The starting design was a 66-residue helical minibinder, modelled against a MepB family protein from Erwiniaceae. All structures and binding outcomes described here were predicted by computer, and none was measured.

Target sequence: MSDTVTHPLTWQTDPALGLLPVQLCECIENLLLPAGLVVTHAPQREAESADYGACRLSVNHQTVVFRVARTTPTKVGQFVTLWQRPVAGDEIAPLDSEQGIAAVMVAVFDEENRGIFQFDGDILVKQGVFSRQGVGGKRALRVYAPWVTPLSRQALKTQQWQSRYFYPLHSEYPAGGDVWQGLNRENRGS

Starting binder sequence: MSEEYRQELRGELSKILADPGRYSKGEIIQVAEDTGTPKALALVKKLMKGDLSEEEIKENVKAILQ

The predicted pose of the binder on its target:
Amino acid sequence: MSDTVTHPLTWQTDPALGLLPVQLCECIENLLLPAGLVVTHAPQREAESADYGACRLSVNHQTVVFRVARTTPTKVGQFVTLWQRPVAGDEIAPLDSEQGIAAVMVAVFDEENRGIFQFDGDILVKQGVFSRQGVGGKRALRVYAPWVTPLSRQALKTQQWQSRYFYPLHSEYPAGGDVWQGLNRENRGS
Amino acid sequence: MSEEYRQELRGELSKILADPGRYSKGEIIQVAEDTGTPKALALVKKLMKGDLSEEEIKENVKAILQ
Repeated sequence: MSDTVTHPLTWQTDPALGLLPVQLCECIENLLLPAGLVVTHAPQREAESADYGACRLSVNHQTVVFRVARTTPTKVGQFVTLWQRPVAGDEIAPLDSEQGIAAVMVAVFDEENRGIFQFDGDILVKQGVFSRQGVGGKRALRVYAPWVTPLSRQALKTQQWQSRYFYPLHSEYPAGGDVWQGLNRENRGS
Repeated sequence: MSEEYRQELRGELSKILADPGRYSKGEIIQVAEDTGTPKALALVKKLMKGDLSEEEIKENVKAILQ
């Protein structure tokens, strides 16, 4: 049974869970809880993509995948892996639309700003990030926070669709369109 | 895929060929996967199984660019 969060960070120091990314804890406390969303299954760290803060959790009984993007010296924006290894020893694979993943949250930052992308399953299918029945999909994604100035037309197009799913944690840049369209909220059914 | 993006990806492959040590496994996979040619997808498949040496990466990337 998931703890209904009275103290949203109580599981942050739980030895059974290990150290969780501080960006995840900030997201829960400062974005999810104030919006009336609750963690219904405590975050579990994942070894695959651990360098990107990989966790899984449940928010309002829906599975959410969490990552922390990394700045790379090679290109503007930030980079994140979204792959999985379904069976030990198997090849890495994209996340799939039929796995019941309601959202992928990606923490983004620079020296002055912190925020999160909350991508829902529909946009990830539409953009070819999730595979469909094991076909297609992407194992990694470059993300462009609103404070980034992309250098190519393709990157600008990517930033455009991503911006609608941006939510500030500590930033003067405003949230994208409708703030909560990234999760399949209780009032949307399912 | 636009021709502009295709040329951007070829530019990225050229940079990887010149100095593969600057790129993570994931970055190389992303570029090769988006390139999507048979040789690029063959490189993706190799990287999905494990790590490649810098020399192996150069060999595969050179083949993609030819």

The binder's second helix sat at the centre of the interface. Its E27 lay against target T72 and F79, hydrogen-bonded to T74 and formed a salt bridge with R142. Further along, binder Q30 met target F79, I29 and E33 engaged target R139, and D34 paired with target K138. On one flank, the first helix reached target K75, S152, R153 and Q154. On the other, the third helix brought K45, M48 and K49 to the target loop carrying E91 and I92. Each new design was made from, and compared with, the best so far, called the incumbent.

The first design carried G26M, and its predicted binding was far weaker than that of the starting design. Binder G26, in the second helix, had only grazed target F79, T81, W83 and A140. Methionine settled against F79, but elsewhere binder E8 lost its salt bridge to target K75 and binder I29 left target R139. Binder K25 also moved away from the like charge of target R85. The losses suggest that accommodating methionine shifted the binder at the expense of other contacts.

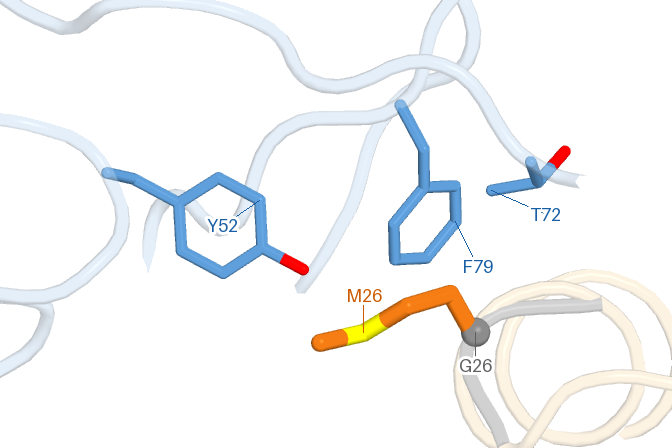
G26M near target Y52, T72 and F79, with the old binder laid onto the new pose, the old side chain in gray, the new one in orange and target residues in blue. Only one of the repeated predictions is pictured each time, with dashes for its possible hydrogen bonds; the text counts only contacts that most of the models share.

Next came E33Q, also in the second helix, which left predicted binding about the same. The glutamate had formed a salt bridge with target R139 and a hydrogen bond to its backbone. Neutral glutamine hydrogen-bonded to R139 and the backbone of target G137, while binder K25 and K45 gained packing against target W83 and E91, respectively. These contacts may have offset the lost charge pair. The mutation was not kept.

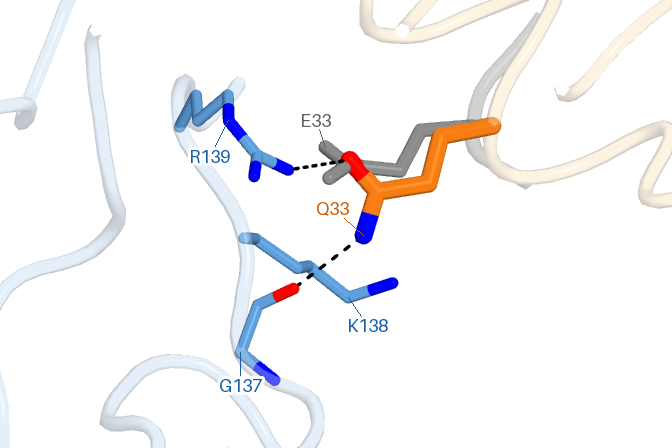
E33Q beside target G137, K138 and R139.

For K45H, in the third helix, the computed verdict was worse binding. Lysine had formed a salt bridge with target E91, whereas histidine, shorter and usually uncharged, hardly reached it. That was the visible difference, although one substitution could not establish whether the cost came from removing lysine or introducing histidine.

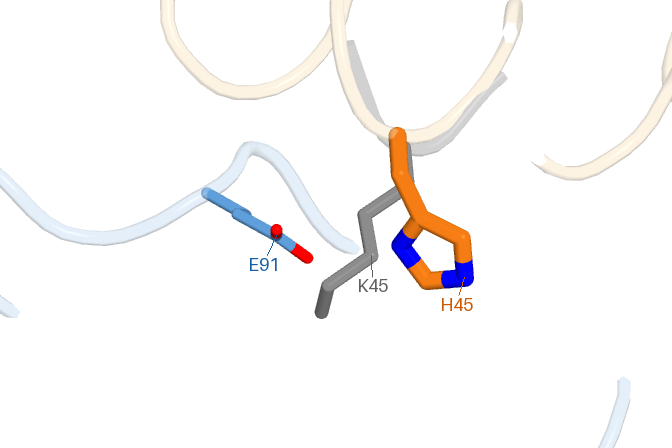
K45H beside target E91.

The M48N design was predicted to bind more strongly than the incumbent. In the third helix, methionine had rested against target E91, I92 and R139, with a backbone-to-backbone hydrogen bond to I92. Asparagine preserved all of this and added a hydrogen bond to R139. A compact polar group probably suited the neighbouring arginine better than a long hydrophobic chain did. This design became the incumbent.

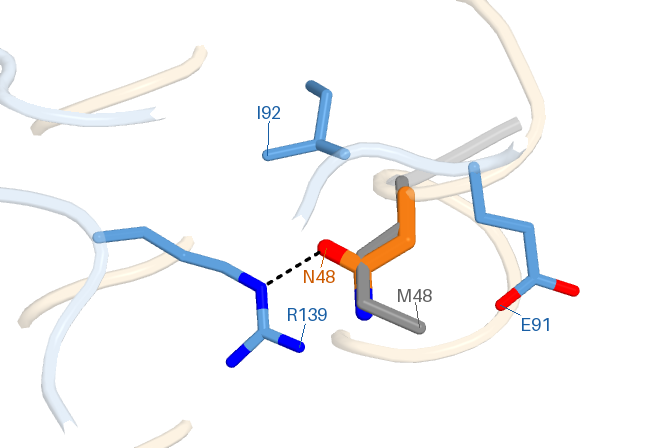
M48N among target E91, I92 and R139.

G26L, made on that new background, hurt predicted binding badly. Where glycine had made only glancing contact, leucine pressed against target F79, T81, W83, I92, R139 and A140. However, binder I29 lost its packing with target R139, and binder Q30 with target F79. The K25 charge on the binder again drew away from target R85. Branched leucine may have made its own contacts by displacing its neighbours along the helix.

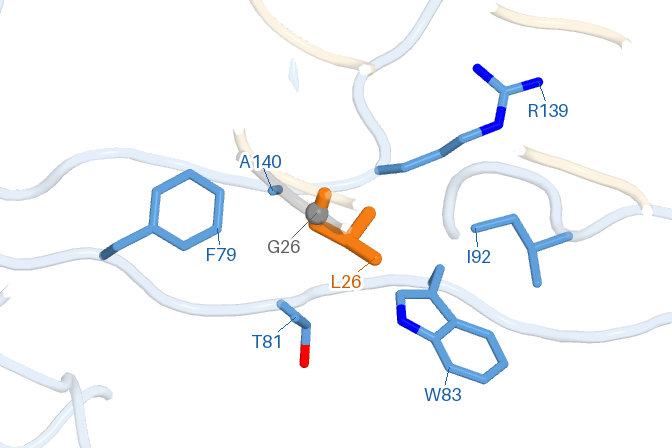
G26L among target F79, T81, W83, I92, R139 and A140.

The verdict on E27V was a large fall in predicted binding. Glutamate had tied the second helix to target T72, T74, F79 and R142. With valine, the binder could not be placed reliably, so there were no new contacts to interpret. A short nonpolar side chain presumably could not replace glutamate's combination of reach and polar bonding.

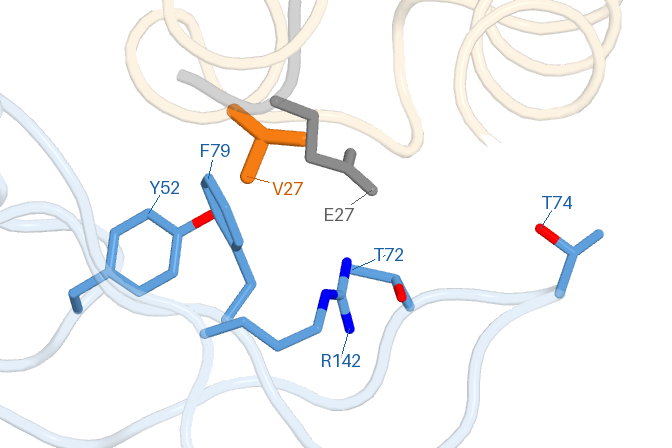
E27V with target Y52, T72, T74, F79 and R142.

With N48S, modelled binding was stronger than the incumbent's. Serine gave up asparagine's packing against target E91 and R139, but retained the packing and backbone hydrogen bond with I92, along with the hydrogen bond to R139. Binder V44 now met target R139 and binder E33 met target K138, although binder E27 lost its salt bridge to target R142. The smaller side chain may have let nearby residues settle closer to the target. S48 was carried forward in the new incumbent.

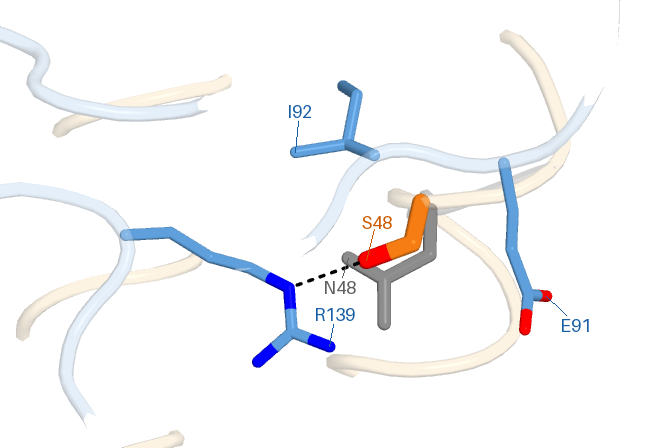
N48S among target E91, I92 and R139.

Over in the first helix, E8D made little difference to predicted binding. Glutamate had formed a salt bridge with target K75 and a hydrogen bond to S152. Aspartate, with the same charge but one carbon fewer, merely brushed S152. Those flanking bonds apparently contributed little overall, and the incumbent stayed.

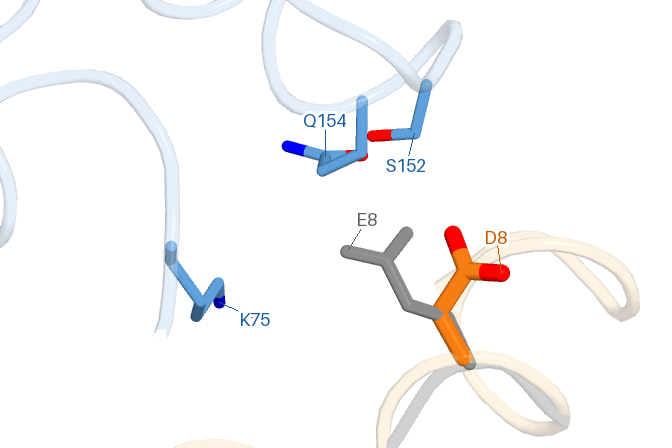
E8D near target K75, S152 and Q154.

For K49R, computed binding held steady. The third-helix lysine had leaned against target E91, and arginine did so while adding a salt bridge. Binder K45, however, lost its packing against that same glutamate. The two basic residues may simply have traded contact with a shared partner, and the mutation was not retained.

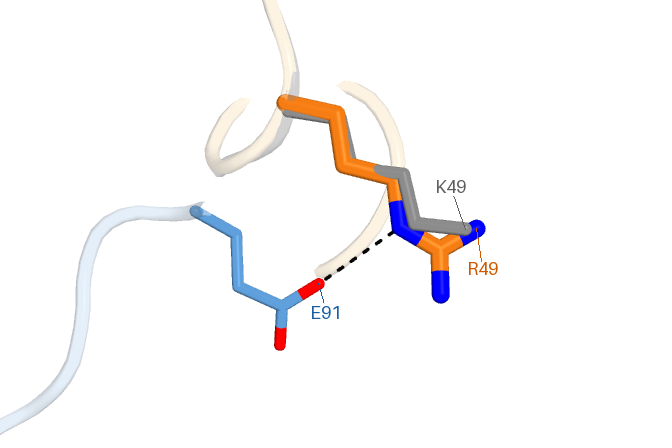
K49R beside target E91.

The K45N design was predicted to bind on par with the incumbent, which remained in place. Lysine had supplied both packing and a salt bridge to target E91, while asparagine made no persistent target contact. The salt bridge therefore looked dispensable, at least alongside S48, and the contacts did not explain why histidine had fared worse earlier.

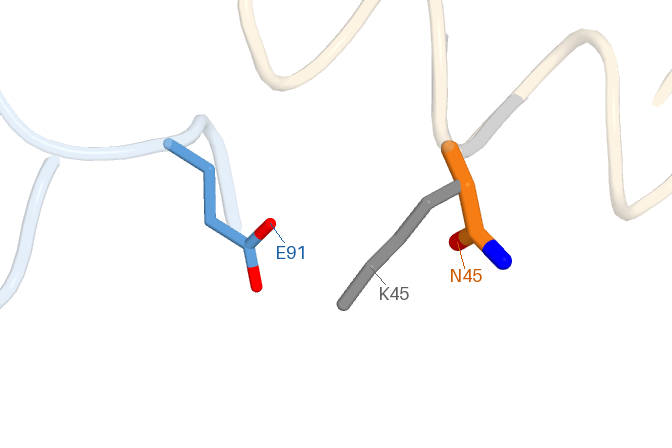
K45N with target E91.

Back in the second helix, E33N left expected binding essentially unchanged and was not kept. Glutamate's contact with target K138 and its bonds to R139 gave way to a hydrogen bond to the backbone of G137. Binder E27 also recovered its salt bridge with target R142. As with glutamine, a neutral amide seemed able to compensate through other interactions.

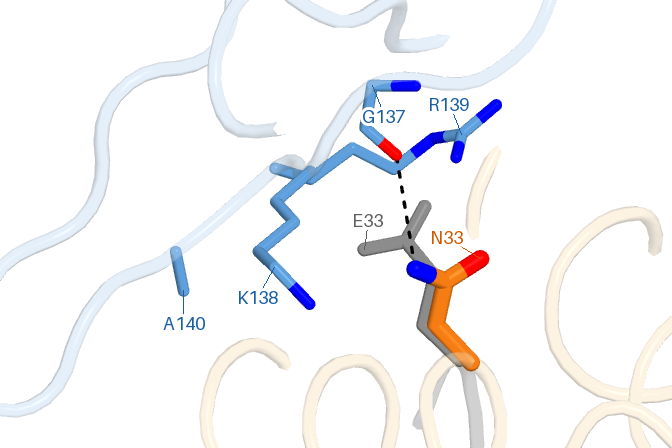
E33N beside target G137, K138, R139 and A140.

The prediction for E33K was far worse binding. Glutamate had sat against target K138 and R139, whereas the lysine design yielded no trustworthy bound arrangement. Both target residues are positively charged, so repulsion was a likely cause, which would explain why removing the negative charge was tolerated but reversing it was not.

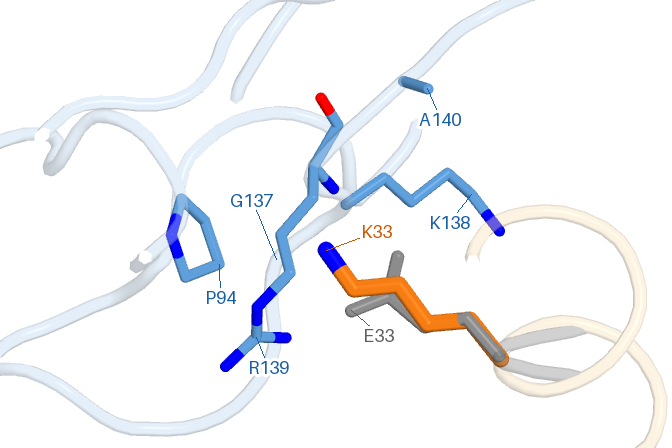
E33K laid onto the earlier design's pose, with target P94, G137, K138, R139 and A140.

The E27T design had much weaker predicted binding than the incumbent. Threonine only skimmed target F79, giving up glutamate's packing against T72 and F79 and its hydrogen bond to T74. Threonine resembles valine in being short and branched near the backbone, so the results together suggested that polarity without reach was insufficient here.

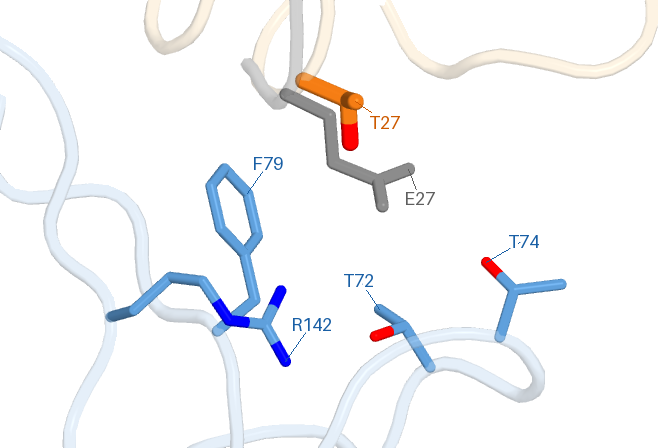
E27T near target T72, T74, F79 and R142.

Then came S48F, which sharply reduced modelled binding. Phenylalanine lay against target E91, I92 and R139 and kept the backbone bond to I92, but lacked serine's hydrogen bond to R139. Binder V44 lost contact with R139, and binder E33 lost both its packing with target K138 and its bond to the R139 backbone. The bulky nonpolar ring probably disturbed the fit around this loop.

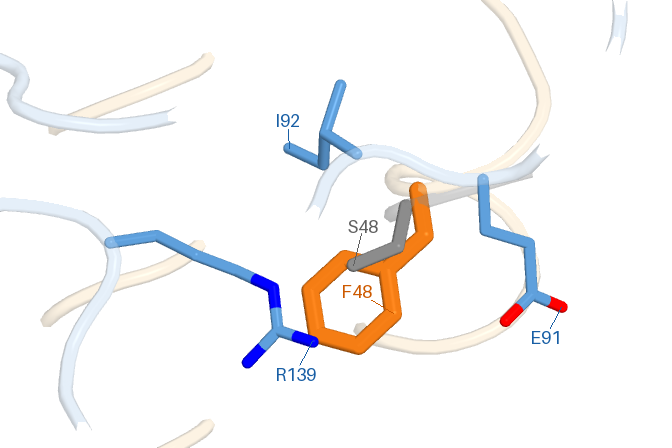
S48F among target E91, I92 and R139.

For G26F, the computed verdict was little change, and glycine stayed. In place of glycine's faint contacts, the ring nestled against target F79, T81, W83 and I92, and binder E27 regained its salt bridge to target R142. Unlike methionine and leucine, phenylalanine cost no contacts elsewhere. Size alone thus could not explain this position, and a flat ring may have fitted the partly aromatic surface better than those aliphatic chains.

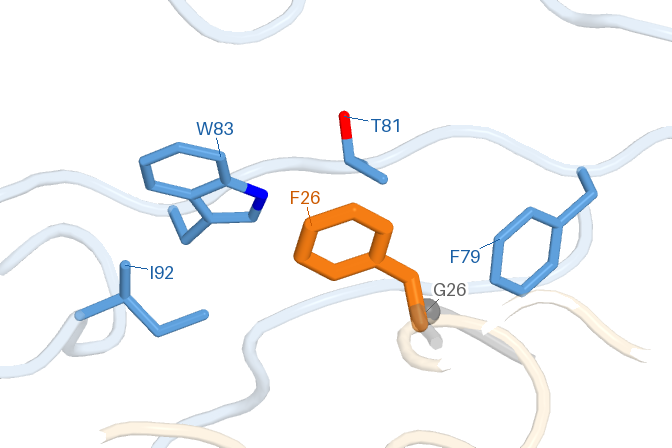
G26F among target F79, T81, W83 and I92.

The best design overall differed from the start only by M48S, reached through M48N and then N48S. Its predicted binding was far better than the starting design's, and its interface was modelled with confidence.

Final binder sequence: MSEEYRQELRGELSKILADPGRYSKGEIIQVAEDTGTPKALALVKKLSKGDLSEEEIKENVKAILQ

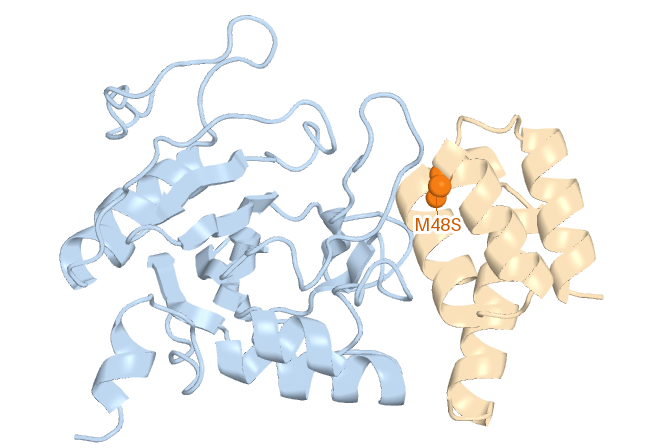
The final complex, with the target in pale blue, the binder in pale orange and the side chain changed by M48S as orange spheres.

Against this target, the predictions favored a binder anchored by its second helix, with glutamate at position 27 reaching target T72, T74 and F79. In the third helix, they favored a small polar residue at 48, best of all serine among those tried, hydrogen-bonding to target R139 while its backbone paired with I92. Binder I29, Q30, D34 and V44 supported this interface, though they were never varied. Binder position 33 accepted glutamate or a neutral amide, and position 26 accepted glycine or phenylalanine. Salt bridges from binder positions 8, 45 and 49 appeared to matter less. The choices the predictions disfavored were short branched residues at 27, a positive charge at 33, bulky hydrophobic residues at 48, methionine or leucine at 26 and, less severely, histidine at 45.